User: What surface does this nanobody cover on its target, a Pseudomonas YafQ family toxin of a type II toxin-antitoxin system?

The target sequence: MAKKPPKQAQNESPDPKRAALPRRVDYTAEFGKSWERHNRAGRSDMKAMREVMTMIWMGQPLPPSYRDHELRGEWEGTRECHVGGDFLLIYQATEREVVFVDLGTHSELFR

The starting nanobody: EVQLVESGGGVVQPGGSLRLSCVASRISLSDSIIAWYRQTPGNQRDWLATILPDGRTNYADSVKGRFTVSRDNAKNTVYLQMNSLRPEDTALYYCRDLIRNYWGQGTLVTVSS

Backbone model:
């Protein structure tokens, strides 16, 4: 059920309130497996995860409560945000593409 | 299918140098986050270095100052330059596309007197 991302036309508008064009979205095989595992287990807030993913995809700033930040060391270049408790989303975002890399608890992602 | 292939491993004396290569097919390494790892028998793979699409690099403390990662976009190749090699650097060395979790088959480095 993959959605084809829109082809982006690069023509910067002077309107400062105009939302950025939607970027292409992709997700890894690992993300899919982790999604299925957490969705099946029923203990993780998958609705909140979808909401965060939507904000990221649309280029909306995340509220401070998500503690969105760039990872360090091995994972530098990717970002982590906290969807709630020990439930994390790992993603890479550029001007042209968002890749959802993985989701899960800290121990699942960084063991 | 995507393939990463490491090469450049071999036998070298302590204090010597080697340059490893990681060549990719079916993906552009200039758009990828590429990391190097090494593994000794019976142990987990250890992260060594990462190079980002924008050229930033990061290193594990154990190799900082001795190893340098770089990229040649024209050849779709990432390199690991290893200097001041020691016997404990003996390992199987892997490159990895960090985001999509593609691994090469590894190239063996042996540092021996």
């Amino acid at each position: 059920m993959a959605k084809k991302p829109p082809k982006q036309a690069q023509n910067e508008s002077p309107d400062p309130k105009r939302a950025a064009l939607p970027r292409r979205v992709d997700y890894t095989a690992e993300f899919g497996k982790s999604w299925e595992r957490h969705n099946r287990a029923g203990r993780s807030d998958m609705k909140a995860m979808r909401e965060v993913m939507t904000m990221i995809w649309m280029g909306q700033p995340l509220p401070p409560s998500y503690r969105d930040h760039e990872l360090r060391g091995e994972w530098e270049g990717t970002r982590e945000c906290h969807v709630g408790g020990d439930f994390l989303l790992i993603y890479q975002a550029t001007e042209r593409e968002v890749v959802f890399v993985d989701l899960g608890t800290h121990s699942e992602l960084f063991r | 299918e995507v393939q990463l292939v490491e090469s450049g491993g071999g036998v070298v004396q302590p204090g010597g140098s080697l340059r490893l290569s990681c060549v990719a097919s079916r993906i552009s390494l200039s758009d990828s986050i590429i990391a190097w790892y090494r593994q000794t028998p019976g142990n987990q793979r250890d992260w060594l270095a990462t190079i980002l699409p924008d050229g930033r690099t990061n290193y594990a403390d154990s190799v900082k100052g001795r190893f340098t990662v770089s990229r040649d976009n024209a050849k779709n190749t990432v390199y690991l330059q290893m200097n001041s090699l020691r016997p404990e650097d003996t390992a199987l060395y892997y490159c990895r596309d960090l985001i999509r979790n593609y691994w090469g088959q590894g190239t063996l480095v042996t540092v021996s007197s």

Reply: It covers an acidic target loop, E70 to G77, and neighboring strands bearing D26, Q92, V99 and V101. Numbering runs sequentially along each chain, not by an antibody scheme. All structures and outcomes here are model predictions, untested by experiment.

User: In the binder's CDR3, L98 packs against target E74 and W75, and R100 forms a salt bridge with target D26. Is binding enhanced by L98R+R100W?

Reply: Yes, it is predicted to be enhanced, and this mutant becomes the current lead. R98 hydrogen-bonds to the target's E74 backbone and rests on W75, while W100 lies across target D26, T28 and V99. Binder R56 loses its salt bridge to target E70, and binder N58 its bond to the target's G73 backbone. A positive charge by the acidic loop and a broad ring on the strands may outweigh those losses.

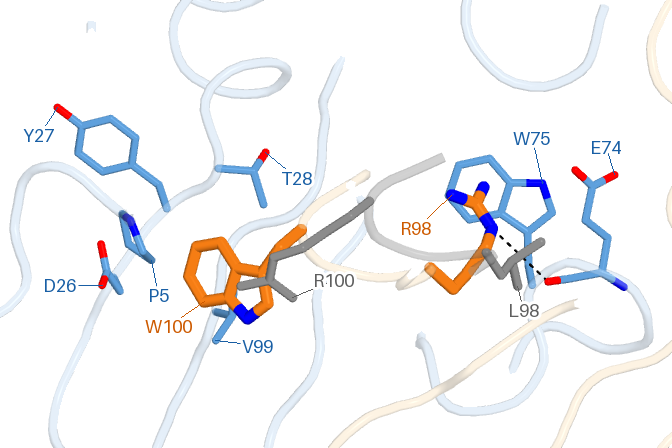
L98R+R100W near target D26, T28, E74 and W75, with old side chains gray, new ones orange and target residues blue. The close-ups each come from a single predicted structure, whose polar contacts are dashed; the text counts only contacts that most of the models share.

User: Binder I33 in CDR1 touches target G77, while Y102 in CDR3 has no steady contact. What's the binding outcome of I33E+Y102F?

Reply: A large predicted reduction, with no reliable binding pose. A glutamate beside an acidic loop may be repelled.

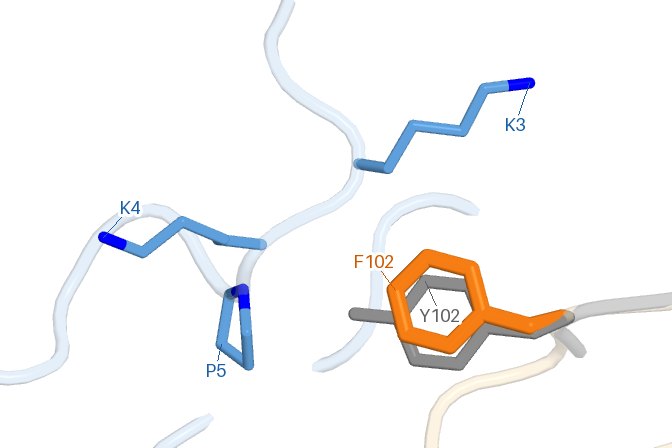
Y102F, overlaid on the lead's pose, near target K3, K4 and P5.

User: Binder L52 in CDR2 sits against target E76 and G77. Rate L52F+Y102V as positive, negative or null for affinity.

Reply: Strongly negative, most likely, as the model cannot place this mutant with confidence. Phenylalanine may be too bulky against the loop, though Y102V could contribute.

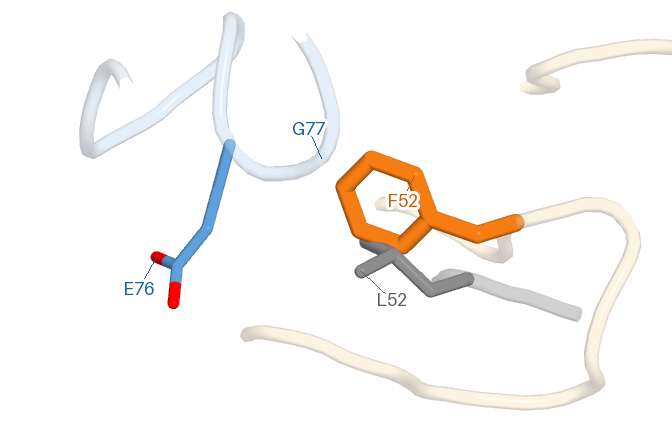
L52F beside target E76 and G77.

User: Binder R98 holds target E74 and W75, and its CDR3 neighbor N101 hydrogen-bonds to target E30. Would R98V+N101Y hurt the binder's grip?

Reply: Yes, it is expected to weaken binding greatly, leaving the pose uncertain. Valine cannot make arginine's hydrogen bond, and tyrosine may fit poorly against E30.

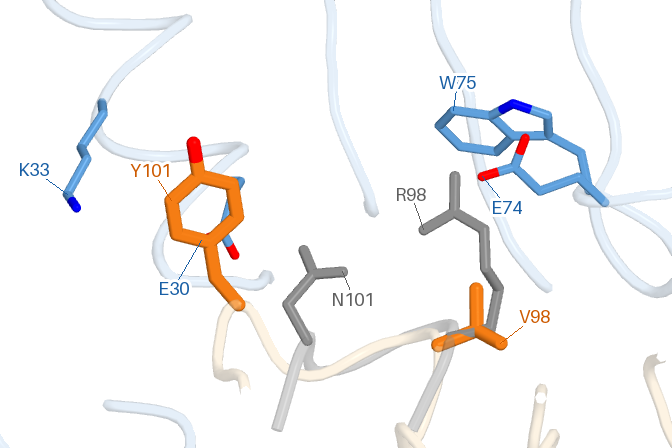
R98V+N101Y, overlaid on the lead's pose, near target E30, E74 and W75.

User: In CDR3, binder R96 pairs with target E74, and I99 packs against target Q92, V99 and V101. With L52 at the loop changed too, is binding enhanced by L52R+R96N+I99H?

Reply: No, it is predicted to be greatly diminished, and no clear pose emerges. Removing a salt bridge and putting a polar ring against valines could both be costly.

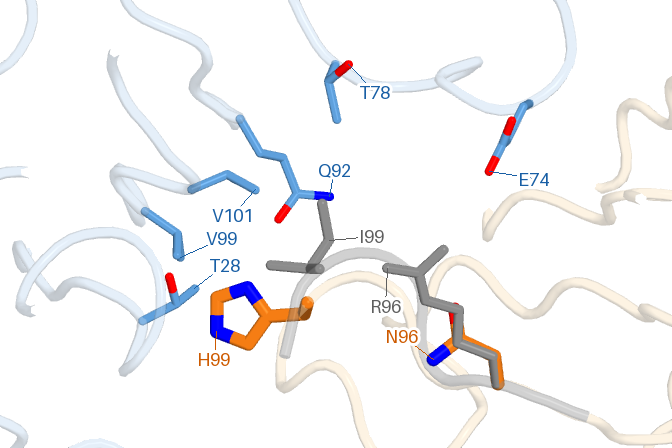
R96N and I99H, overlaid on the lead's pose, near target E74, Q92, V99 and V101.

User: What's the outcome of R98Y+Y102Q, which replaces the binder's arginine at target E74 and W75 and a tyrosine with no steady partner?

Reply: A steep computed reduction, without a dependable pose. Tyrosine lacks the charge that seems to suit this loop, though Y102Q's share is unknown.

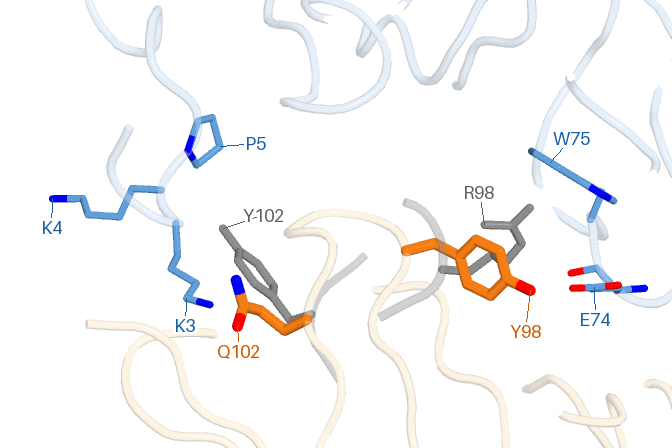
R98Y+Y102Q, overlaid on the lead's pose, near target K4, E74 and W75.

User: Binder N58 in CDR2 hydrogen-bonds to target E76, as binder N101 does to target E30. How does N58G+N101D rate for affinity?

Reply: Negative, most likely, and the pose is uncertain. Glycine has no side chain to offer E76, and aspartate probably repels E30.

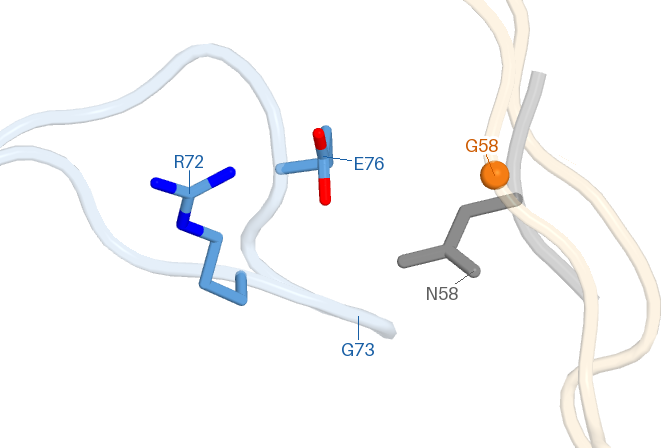
N58G beside target R72, G73 and E76.

User: Binder R98 meets the target's loop, and I99 its strands. Would R98Y+I99M hurt the grip?

Reply: Yes, modelled binding weakens sharply, with no settled pose. Both mutants carrying R98Y fare badly, which casts suspicion on it without isolating it.

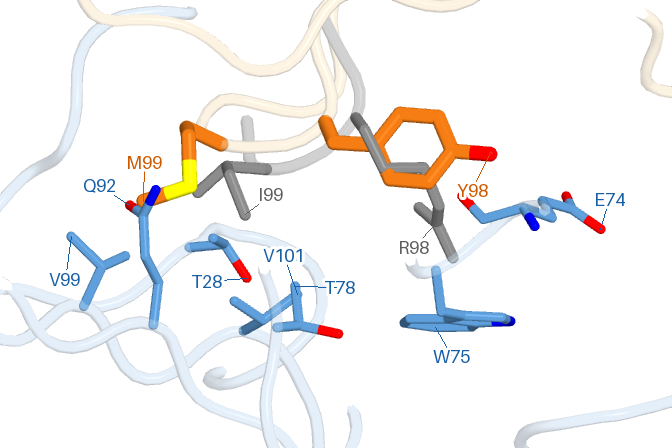
R98Y+I99M, overlaid on the lead's pose, near target E74, W75, V99 and V101.

User: Binder N58 bonds to target E76, I99 covers the target's valines, and Y102 has no steady partner. Is binding enhanced by N58R+I99S+Y102F?

Reply: No, the prediction is greatly diminished binding and an unresolved pose. Serine may leave the valines uncovered, and arginine may crowd the loop.

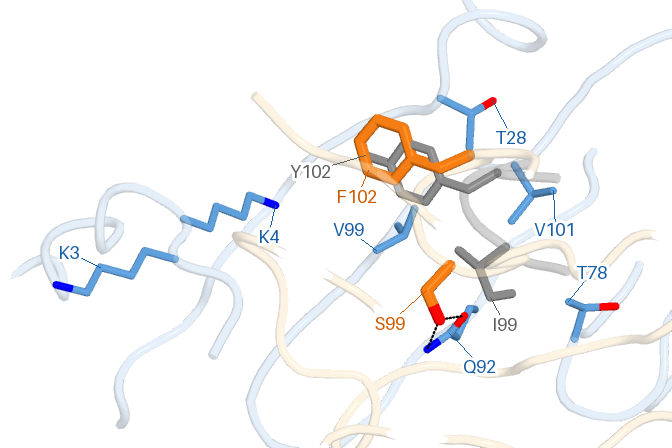
I99S and Y102F near target K3, K4, Q92, V99 and V101.

User: Binder R56 in CDR2 now only grazes target E70 and E76, while R98 bonds to the target's E74 backbone. What's the outcome of R56A+R98S?

Reply: A large predicted reduction, with no trustworthy pose. Stripping positive charges from the face that meets the acidic loop is a plausible cause.

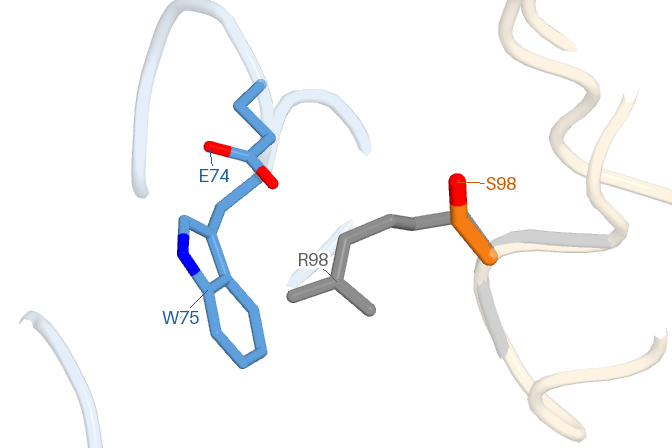
R98S, overlaid on the lead's pose, near target E74 and W75.

User: Those same arginines face the loop, and binder W100 covers target D26, T28 and V99. Rate R56Y+R98K+W100S for affinity.

Reply: Very negative, most likely, and the model finds no convincing placement. Lysine keeps the charge at 98, but serine presumably gives up the ring's broad packing, and R56's charge goes too.

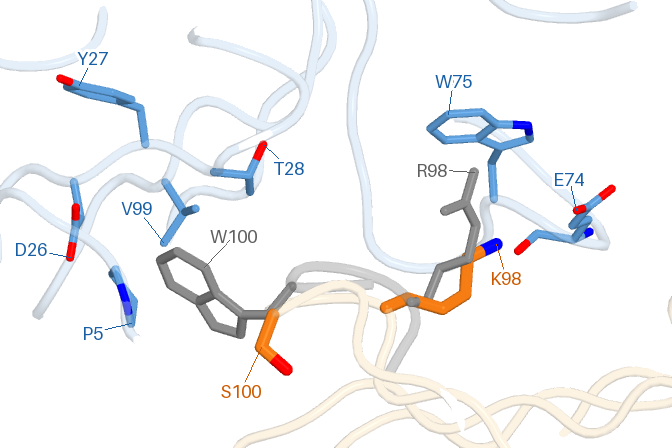
R98K and W100S, overlaid on the lead's pose, near target D26, T28, E74 and W75.

User: Binder R98 lies by target E74, and I99 by target Q92, V99 and V101. Would R98E+I99V hurt the grip?

Reply: Yes, binding is expected to weaken severely, and the pose is in doubt. Placing a negative charge beside E74 is the likelier cause.

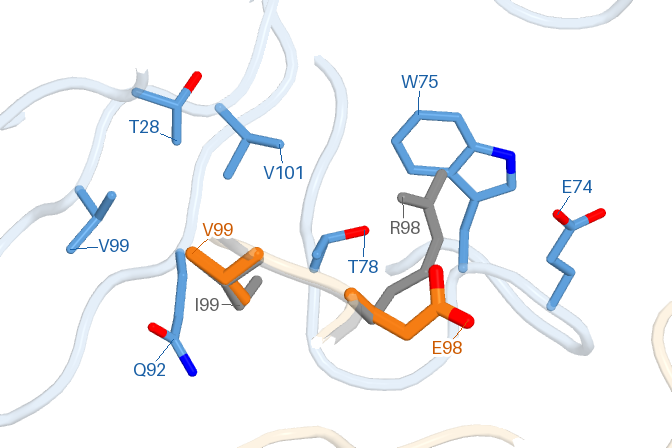
R98E+I99V, overlaid on the lead's pose, near target E74, W75, V99 and V101.

User: Binder I99 rests on those strands, and N101 bonds to target E30. Is binding enhanced by I99V+N101D?

Reply: No, it is predicted to be diminished. The binder's valine touches target Q92 and V99 but misses V101, and D101 has no steady contact, probably because E30 repels it. Binder R56 regains its salt bridge to target E70, yet the lead stays unchanged.

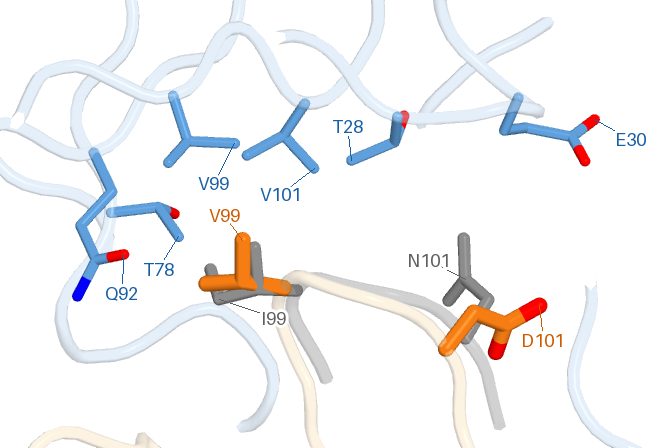
I99V+N101D near target E30, Q92, V99 and V101.

User: Binder L52 packs on target E76 and G77, and N58 bonds to E76. What's the outcome of L52S+N58S?

Reply: A predicted improvement, making this the current lead. S52 touches target E76, while S58 hydrogen-bonds to both E76 and the G73 backbone. Binder I33 now reaches E76, T50 bonds to the E74 backbone, and R56 pairs with E70, although R98 loses its backbone bond. Small polar side chains may let CDR2 settle closer to the loop.

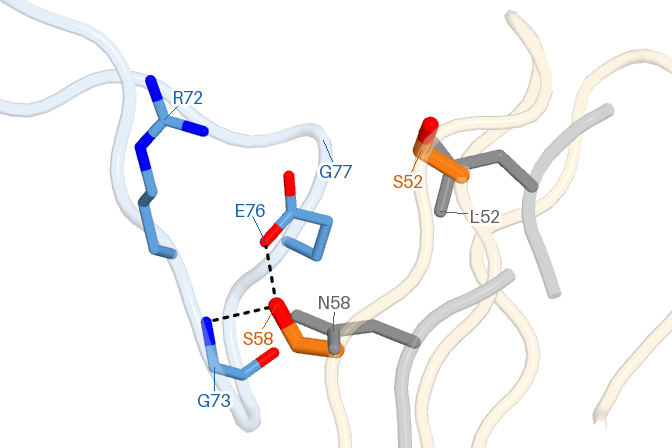
L52S+N58S beside target G73, E76 and G77.

User: Binder S30 in CDR1 has no steady contact, and T57 in CDR2 just brushes target E76. Rate S30I+T57A for affinity.

Reply: Positive, most likely, so this mutant becomes the current lead. I30 grazes target R96, A57 makes no steady contact, and binder D31 gains packing against target T94. CDR1 may shift slightly, but such light contacts explain little.

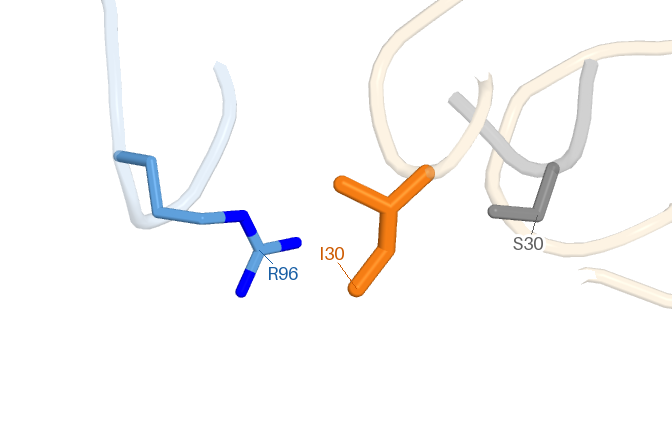
S30I near target R96.

User: Binder T50 in CDR2 bonds to the target's E74 backbone and packs on E74 and E76, while W100 spans target D26, Y27, T28 and V99. Would T50K+W100R hurt the grip?

Reply: Yes, predicted binding weakens greatly, with no reliable pose. Lysine may be too long for threonine's snug site despite its charge, and restoring arginine at 100 sacrifices the aromatic packing.

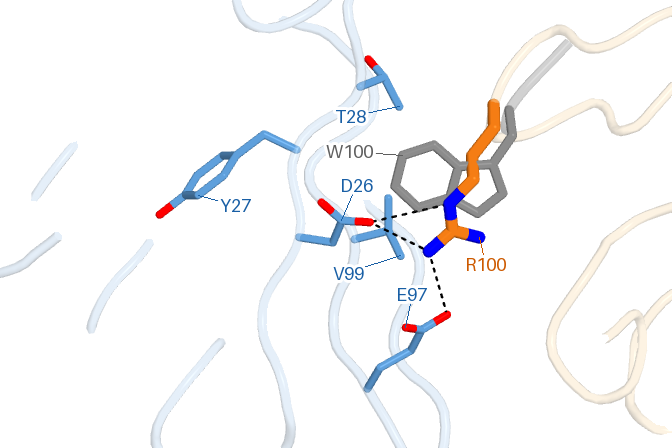
W100R near target D26, Y27, T28 and V99.

User: Binder I30 skims target R96, and I33 packs against target E76, G77 and Q92. Is binding enhanced by I30Y+I33Y?

Reply: No, it is predicted to be greatly diminished. Y30 packs on target R96, and Y33 adds target T78 and a bond to the G77 backbone. However, binder D31 and I99 lose contacts with target Q92, and S52 with E76. The rings may wedge their neighbors away.

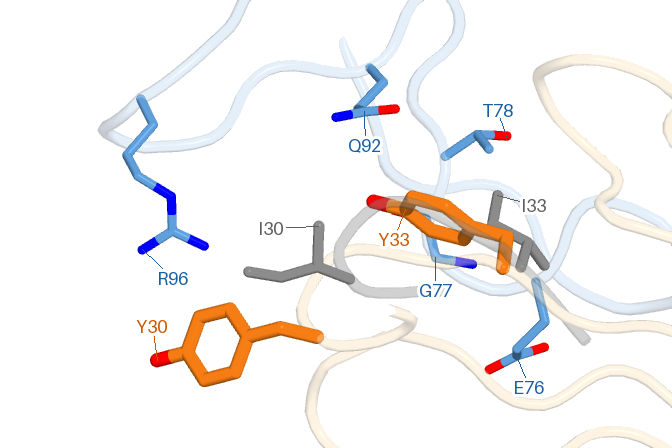
I30Y+I33Y near target E76, G77, T78, Q92 and R96.

User: Binder L29 and S32 in CDR1 have no steady contacts, while I99 touches target Q92, V99 and V101. What's the outcome of L29I+S32R+I99V?

Reply: A predicted improvement, giving a new lead. I29 and R32 make no steady contact either, and the binder's valine keeps only target V101. These contacts do not explain the gain, though I99V is evidently tolerated in this setting.

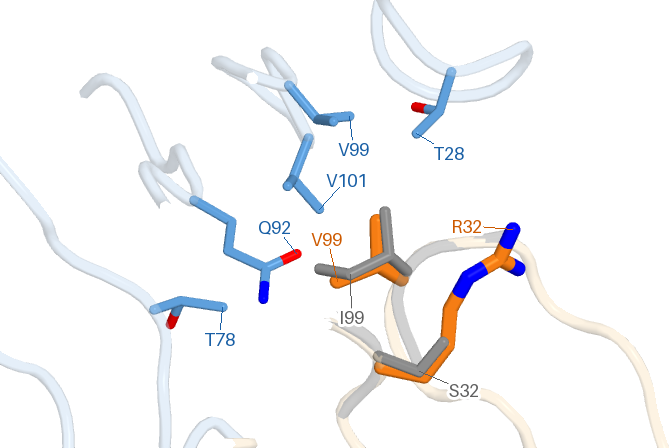
S32R and I99V near target T28, Q92, V99 and V101.

User: Which design is best overall?

Reply: This lead, which carries L29I+S30I+S32R+L52S+T57A+N58S+L98R+I99V+R100W. It has a confidently modelled interface and is predicted to bind far better than the start.

Its sequence: EVQLVESGGGVVQPGGSLRLSCVASRISIIDRIIAWYRQTPGNQRDWLATISPDGRASYADSVKGRFTVSRDNAKNTVYLQMNSLRPEDTALYYCRDRVWNYWGQGTLVTVSS

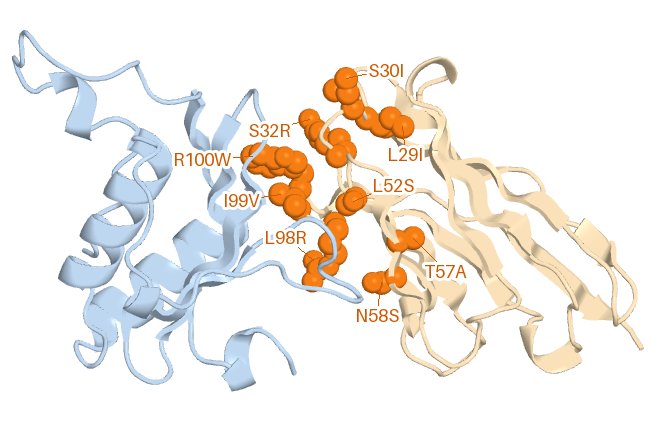
The final complex, with the target pale blue, the binder pale orange and side chains that differ from the start as orange spheres.

User: What does this target want from a binder?

Reply: The predictions favor positive charges and hydrogen-bond donors around the acidic loop. Binder R96 and R98 form salt bridges with target E74, which framework Y37 and W47 also contact, and binder R56 pairs with target E70 and E76. Close against that loop, they favor small polar side chains at binder 50, 52 and 58.

Toward the strands, they favor compact hydrophobic residues at binder 33 and 99 and tryptophan at 100. At the edges, binder D31 pairs with target R96, and neutral N101 bonds to target E30.

They disfavor acids at binder 33, 98 and 101, bulky replacements at 33, 50, 52 and 58, and losing R98 or W100. Every mutant that changes binder Y102 also fares badly, although it makes no steady contact. Because replacements always come in combination, these preferences at individual positions remain inferences.